# Mutating a minibinder against a carboxypeptidase-like regulatory domain

The target is a carboxypeptidase-like regulatory domain-containing protein from Bacteroidota.

Target sequence: MKKRIATLILLATVYSVSLLAGNETKNSGPESAASSTLSMVVKDKLTGEPLAGVLITIGEIGAKAYTNLDGTCQMYNIPAGKYNISTSYVSYTEKILKEIKVSAGEPASIEIDLTPAR

Starting minibinder: DDDDDDDERFEKKYEKYKETFSAILALLLEAGDDEAAENALSYYKLLESGKLKEAISAFKEFEKKIKSKSLQRFIRRFIRFLEQ

Backbone model:
């Protein structure tokens, strides 16, 4: 009986996901001298198709964002350091990029290729 | 020790429903299409009410109205996941 699945997915969690999640609220974070912008593009590894709606998480700082319609995502005001970047997408295998270095004042660009889960 | 396999799979599927729809909603709001976002939410409420087949049918009709091909494909992936 799959109908109970929908009931357990609470509206509060859906409503808490706004276009502010991970994008503009990061401006109020640590804007001190040691931050930068992280730009990512996510594509299907086999087709090269940009993937919209991929959840990107940097757990160390609690940052979350979704890729846009062109498969891109920008996270602002990321403190300098090393981070593990997790990706999650419907019907795709999760991918974790380990020890991604963010350097102060130097924007970084990362291409992430995902494979469909089988 | 076998008791947790079905619960974990079930819970992961619930989390994926929520995560995926949240992304759809965020993309619609980012595009400024508030009416589409309200419609999509009403279809998701069908899913939360346990009306899975009705929700799937509603999302299929919704997907046909989406002009962005990348968003159409994303919504189609969500629909296929609901059908599993």
């Amino acid at each position: 009986m799959k109908k109970r699945i929908a009931t357990l997915i609470l509206l509060a969690t859906v409503y808490s996901v706004s276009l502010l999640a991970g994008n503009e609220t990061k401006n109020s974070g640590p804007e001190s001298a040691a931050s930068s912008t992280l730009s990512m593009v996510v594509k299907d590894k086999l087709t090269g198709e940009p993937l919209a709606g991929v959840l990107i998480t940097i757990g160390e700082i609690g940052a979350k964002a979704y890729t846009n319609l062109d498969g891109t995502c920008q996270m602002y005001n990321i403190p300098a350091g090393k981070y593990n970047i997790s990706t999650s997408y419907v019907s795709y295998t999760e991918k974790i990029l380990k020890e991604i270095k963010v350097s102060a004042g130097e924007p970084a660009s990362i291409e992430i290729d995902l494979t469909p889960a089988r | 020790d076998d008791d947790d396999d079905d619960d974990e799979r079930f819970e992961k599927k619930y989390e994926k429903y929520k995560e995926t729809f949240s992304a759809i909603l965020a993309l619609l709001l980012e595009a400024g299409d508030d009416e589409a976002a309200e419609n999509a939410l009403s279809y998701y409420k069908l899913l939360e009410s346990g009306k899975l087949k009705e929700a799937i049918s509603a999302f299929k009709e919704f997907e046909k109205k989406i002009k962005s091909k990348s968003l159409q494909r994303f919504i189609r992936r969500f629909i296929r996941f609901l059908e599993q």

All structures and mutational effects described here came from computation, and none was measured experimentally.

## The surface around target G53 and Y66

The first mutant of the binder was D7E/A26T/F74L. In helix 1, D7 lay away from the target and A26 rested against target Y66, while F74 in helix 4 covered target A52, G53, Y89 and V90. Predicted affinity was higher, and this mutant became the parent sequence. E7 stayed clear, T26 still met Y66, and L74 touched only Y89. The binder settled differently, with its E19 gaining a backbone hydrogen bond to target Y66. The smaller leucine may have allowed this reseating, though no mutation was tested alone.

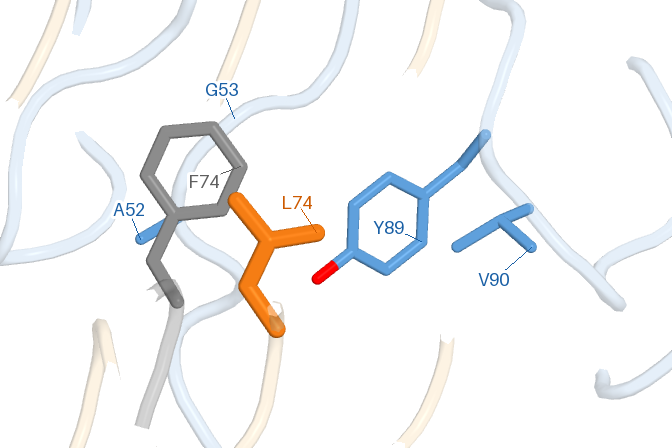
F74L beside target A52, G53, Y89 and V90, with the old side chain in gray, the new one in orange and target residues in blue. These views use one predicted model apiece and draw its polar contacts as dashes; the text goes by what most predictions agree on, which may be fewer bonds.

T20W/A23V/L27W/F81Y changed four interface residues. Binder T20 and F81 had flanked target V90, A23 had faced target G53 and Y66, and L27 had met target A52, N68 and L69. The mutant ranked far worse than the parent sequence. The model could not place it reliably, perhaps because two tryptophans and a branched valine overfilled a close-fitting face.

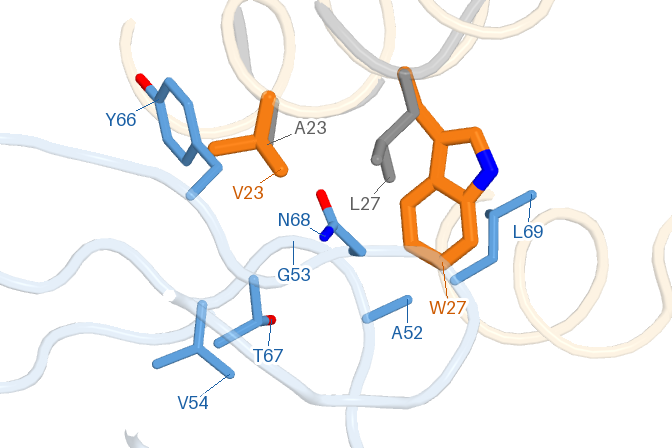
L27W and A23V overlaid on the parent pose, near target A52, G53, Y66, N68 and L69.

In A23T/L25A/K45R/R73K, binder A23 was altered along with R73, which formed a salt bridge to target E49. L25 and K45 had no lasting contacts. Predicted binding was greatly reduced. T23 hydrogen-bonded to the backbone of target G53 but left Y66, and binder E19 lost its bond to Y66. K73 kept the salt bridge, binder K16 reached target Y89, and A25 and R45 approached target L11 and L10. Glycine lets a helix come very close, so even threonine may have been too large opposite G53.

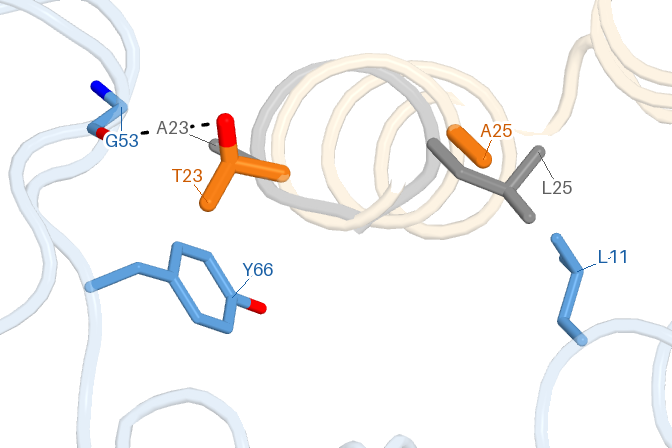
A23T and L25A with target L11, G53 and Y66.

T20Y/S22L/L41N replaced binder T20, beside target V90, and S22, beside target Y66, as well as the noncontacting L41 in helix 2. This mutant scored below the parent sequence. Y20 reached both Y89 and V90 of the target, but L22 only grazed Y66, and N41 brushed target L10. Hydrogen bonds from binder K16 to target S88 and from binder E19 to target Y66 disappeared, suggesting that the added bulk nudged helix 1 off its polar partners.

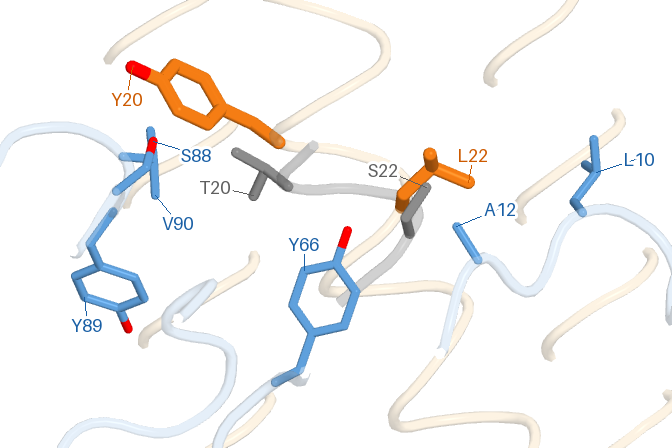
T20Y and S22L among target Y66, S88, Y89 and V90.

## Binder E19 and the arginines of helix 4

Binder E19 lay against target L55 and hydrogen-bonded to target S88 and Y66. E19M/S22M/R73T changed it together with S22, next to Y66, and R73, the partner of target E49. Predicted affinity was much lower. M19 touched target L55, S88 and Y89 without either hydrogen bond, M22 turned to target V14, and T73 hardly reached E49. Nonpolar contact apparently could not make up for the lost polar pairings.

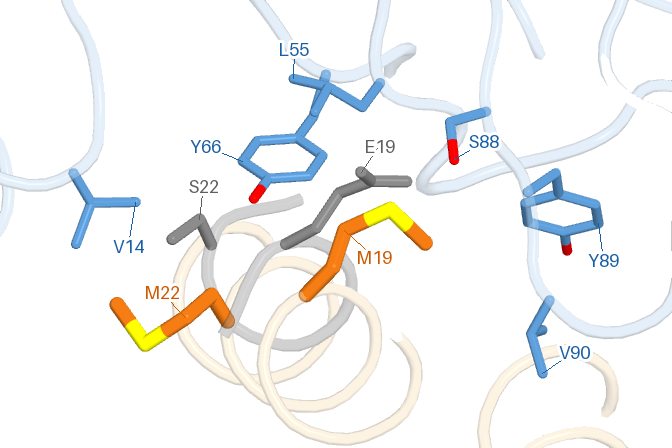
E19M and S22M with target V14, L55, Y66, S88 and Y89.

E19D/E38L/L71E/R77K altered E19 again, plus the noncontacting E38 and L71, which skimmed target L69. Binder R77 had formed a salt bridge to target E49, hydrogen-bonded to Y89 and Y92, and leaned on those tyrosines and V90. By the model, this mutant was far less likely to bind, and it had no dependable placement. Aspartate has less reach than glutamate, and lysine lacks arginine's flat, multiply bonding tip, so preserving charge may not have sufficed. A new charge at 71 could also have disturbed the binder's own packing.

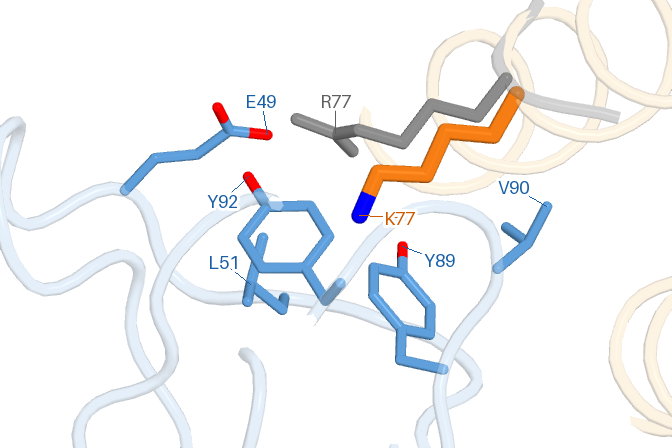
R77K overlaid on the parent pose, near target E49, Y89, V90 and Y92.

S22M/A23Q/L27S/K45N returned to helix 1, where S22 met target Y66, A23 met G53 and Y66, and L27 met A52, N68 and L69. Binder K45 was off the interface. The mutant scored far below the parent sequence, and its position on the target was uncertain. Glutamine plausibly crowded G53, while serine would have removed leucine's nonpolar cover.

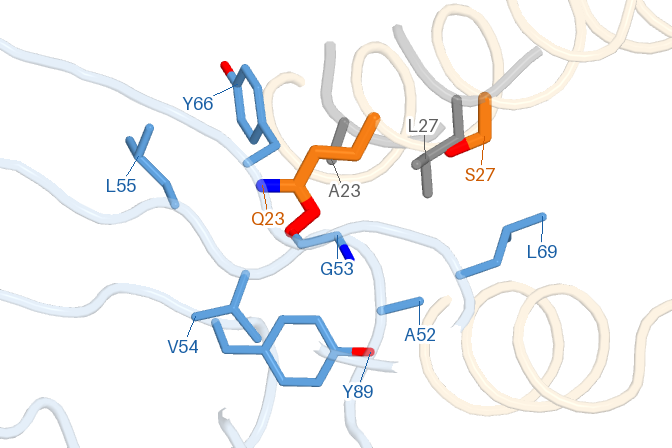
A23Q and L27S near target A52, G53, Y66 and L69.

With E19P/L29M/L41T/R77H, the binder's E19 (at target L55, Y66 and S88) and R77 (at target E49, Y89, V90 and Y92) changed together again. L29 had touched target L11, and L41 had been free of the target. Predicted binding was sharply reduced. P19 retained only the backbone bond to Y66, and H77 lay against target V90 and S91 with no salt bridge or hydrogen bonds. M29 let go, and T41 grazed target Y15. The binder moved, losing the K16 bond to target S88 and the close fit of S70 against target L69. Histidine was probably too short to replace arginine, and proline may have distorted helix 1.

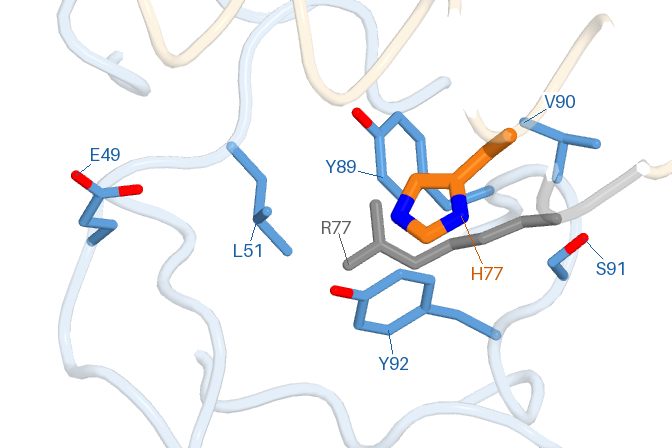
R77H beside target E49, Y89, V90, S91 and Y92.

R73K/L74V/F81L was confined to helix 4, whose three residues had contacted target E49, Y89 and V90, respectively. It ranked far worse. K73 kept its salt bridge and L81 still met V90, but V74 traded Y89 for target A52. Binder R77 lost its bridge to E49, while binder D34 gained one to target R4, outside the main site. Smaller side chains may have changed how helix 4 sat, displacing R77 without mutating it.

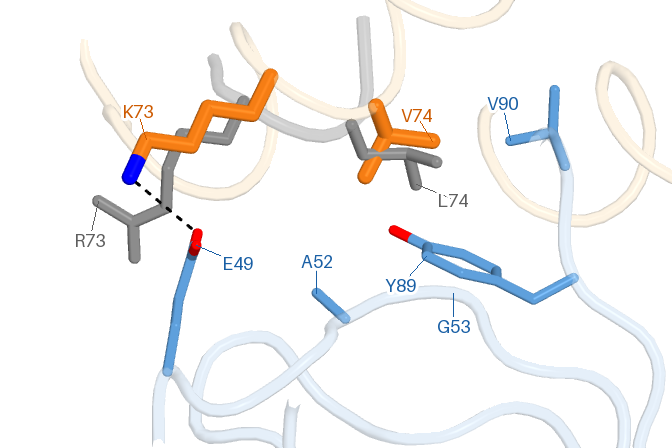
L74V and R73K with target E49, A52, G53, Y89 and V90.

## The edge at target N68 and L69

K16R/L25M/L27E/S68L involved binder K16, bonded to target S88, and L27, against target A52, N68 and L69. The loop residue S68 had only brushed target L69, and L25 had no regular partner. Predicted affinity dropped steeply, with no trustworthy model of the complex. Burying glutamate against alanine and leucine would be costly, making L27E a reasonable but unproven suspect.

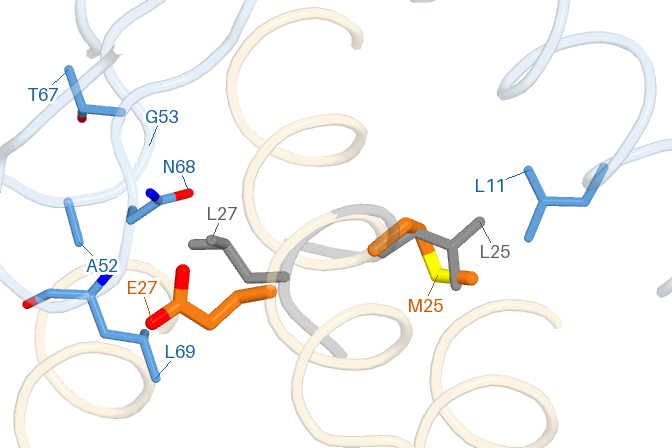
L27E and L25M overlaid on the parent pose, near target L11, A52, N68 and L69.

T20I/E30Y/S70F replaced binder T20 at target V90, E30 at the fringe of target N68, and S70, which nestled against target L69 and hydrogen-bonded to its backbone. The model made this mutant much less likely to bind and gave it no clear position. Phenylalanine may have been too large for the space at 70, although the other two mutations also added bulk.

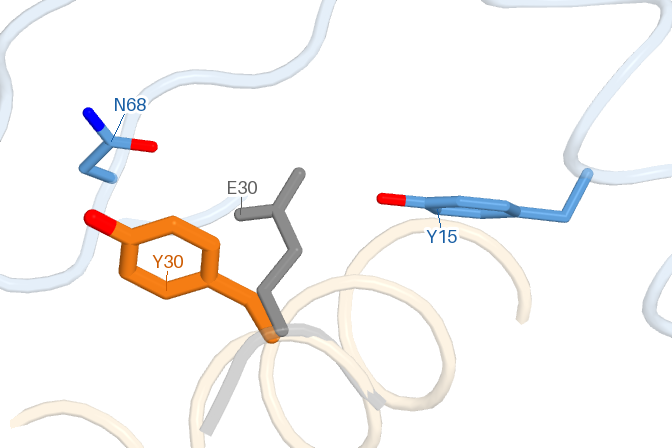
E30Y overlaid on the parent pose, with target Y15 and N68.

## The loop carrying target Y89 and V90

In K13R/K16M/E30S, binder K13 had been out of contact, K16 had bonded to target S88, and E30 had grazed target N68. Predicted binding was essentially unchanged, and the parent sequence was kept. The binder repositioned, with M16 lying against target Y89 and V90 while R13 and S30 stayed clear. The new nonpolar contact may have roughly offset the lost hydrogen bond.

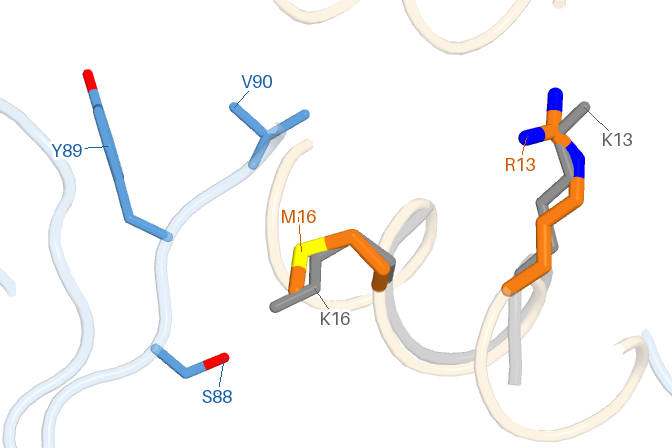
K16M and K13R near target S88, Y89 and V90, with the parent binder overlaid on the new pose.

L41T/K45L/S68K/F81N combined two noncontacting helix 2 positions with binder S68, at the margin of target L69, and F81, against target V90. Predicted affinity was lower. T41 and L45 made no contacts, and K68 leaned on L69 as binder S70 lost its close fit there. N81 still reached V90, but a small amide probably covered valine less well than an aromatic ring.

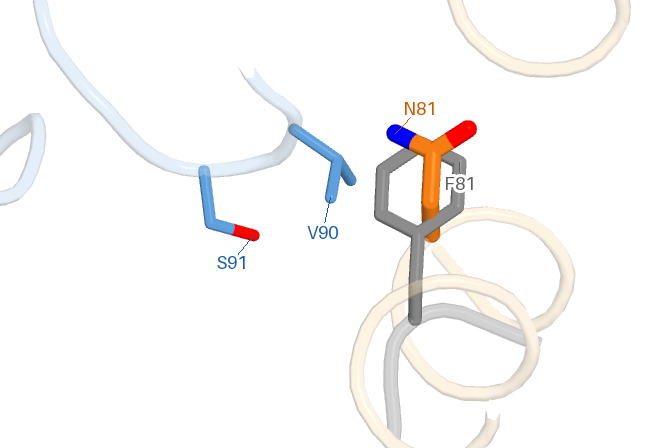
F81N beside target V90 and S91.

F10M/K16M/K18A/F81Y changed the binder's noncontacting F10 and K18, the S88 partner K16, and F81 at target V90. Predicted binding was improved, and this mutant became the parent sequence. In a shifted arrangement, M16 lay against target Y89 and V90, Y81 stayed on V90, and M10 and A18 remained off the target. Methionine and tyrosine both suit this nonpolar patch. However, K16M and F81Y had each appeared in a mutant without a gain, so the credit belongs to the combination.

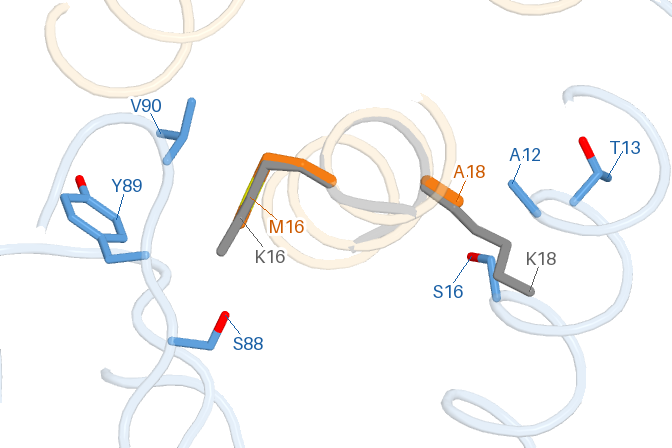
K16M and K18A with target A12, T13, S16, S88, Y89 and V90, and the parent binder overlaid on the new pose.

## The margins of the binding face

L25I/G50N/E61A altered binder residues in helix 1, a loop and helix 3, none in sustained contact with the target. It ranked about level with the new parent sequence and was not carried forward. The replacements also stayed off the target, which probably explains the lack of effect.

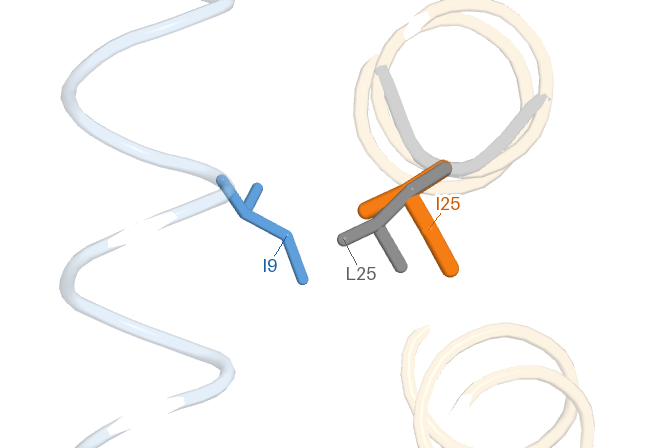
L25I near target I9, with the parent binder overlaid on the new pose.

Y14K/T26I/F62L/S70A changed the binder's noncontacting Y14 and F62, T26 at target Y66, and S70, bonded to the backbone of target L69. Predicted affinity was about the same, so the parent sequence stayed. The binder shifted, but I26 still met Y66, A70 met L69 without the hydrogen bond, and K14 and L62 stayed clear. That bond seemed dispensable in this combination, and small size may matter more at 70.

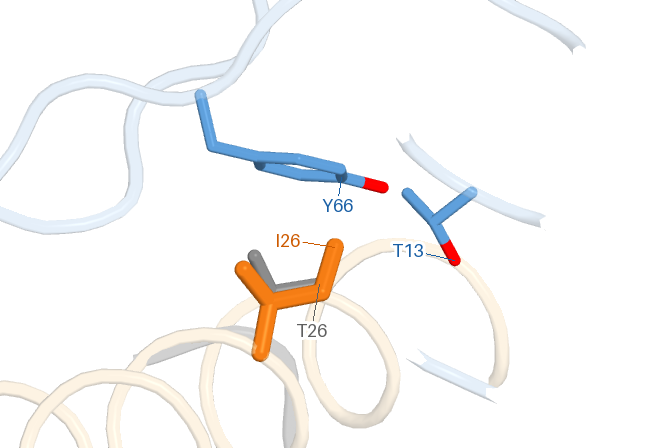
T26I with target T13 and Y66, and the parent binder overlaid on the new pose.

## What this target wants from a binder

The best design overall carried D7E/F10M/K16M/K18A/A26T/F74L/F81Y. It ranked better than the starting minibinder, and its interface was modelled with confidence.

Final sequence: DDDDDDEERMEKKYEMYAETFSAILTLLLEAGDDEAAENALSYYKLLESGKLKEAISAFKEFEKKIKSKSLQRLIRRFIRYLEQ

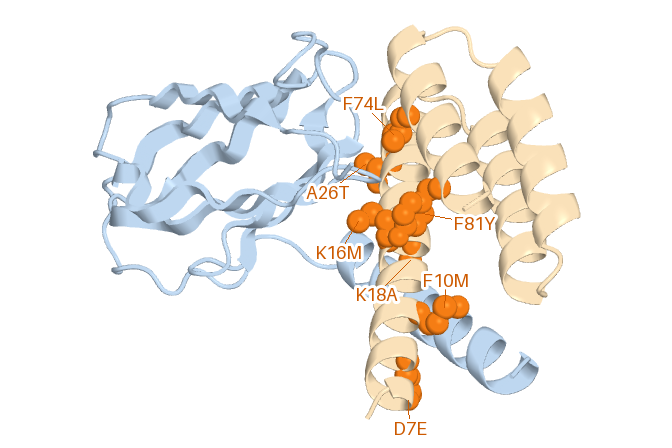
The final complex, with the target in pale blue, the binder in pale orange and side chains that differ from the start as orange spheres.

Because mutations came in groups, the preferences at individual positions are inferences. In binder helix 1, the predictions favored alanine at 23 opposite target G53 and Y66, small residues at 20 and 22, and leucine at 27 against target N68 and L69. Position 26 accepted alanine, threonine or isoleucine beside target Y66. Glutamate at 19 supplied hydrogen bonds to target S88 and Y66, while 16 could hold lysine for S88 or methionine for Y89 and V90.

In helix 4, they favored arginines at 73 and 77 around target E49, with R77 also engaging target Y89 and Y92. The preferred neighbors were serine or alanine at 70 against target L69, leucine at 74 against target Y89, and an aromatic ring at 81 over target V90.

The predictions argued against added bulk at binder positions 20, 22 and 23, a large ring at 70, polar or oversized replacements for L27, and substitutions of E19, R73 or R77, even those that preserved charge.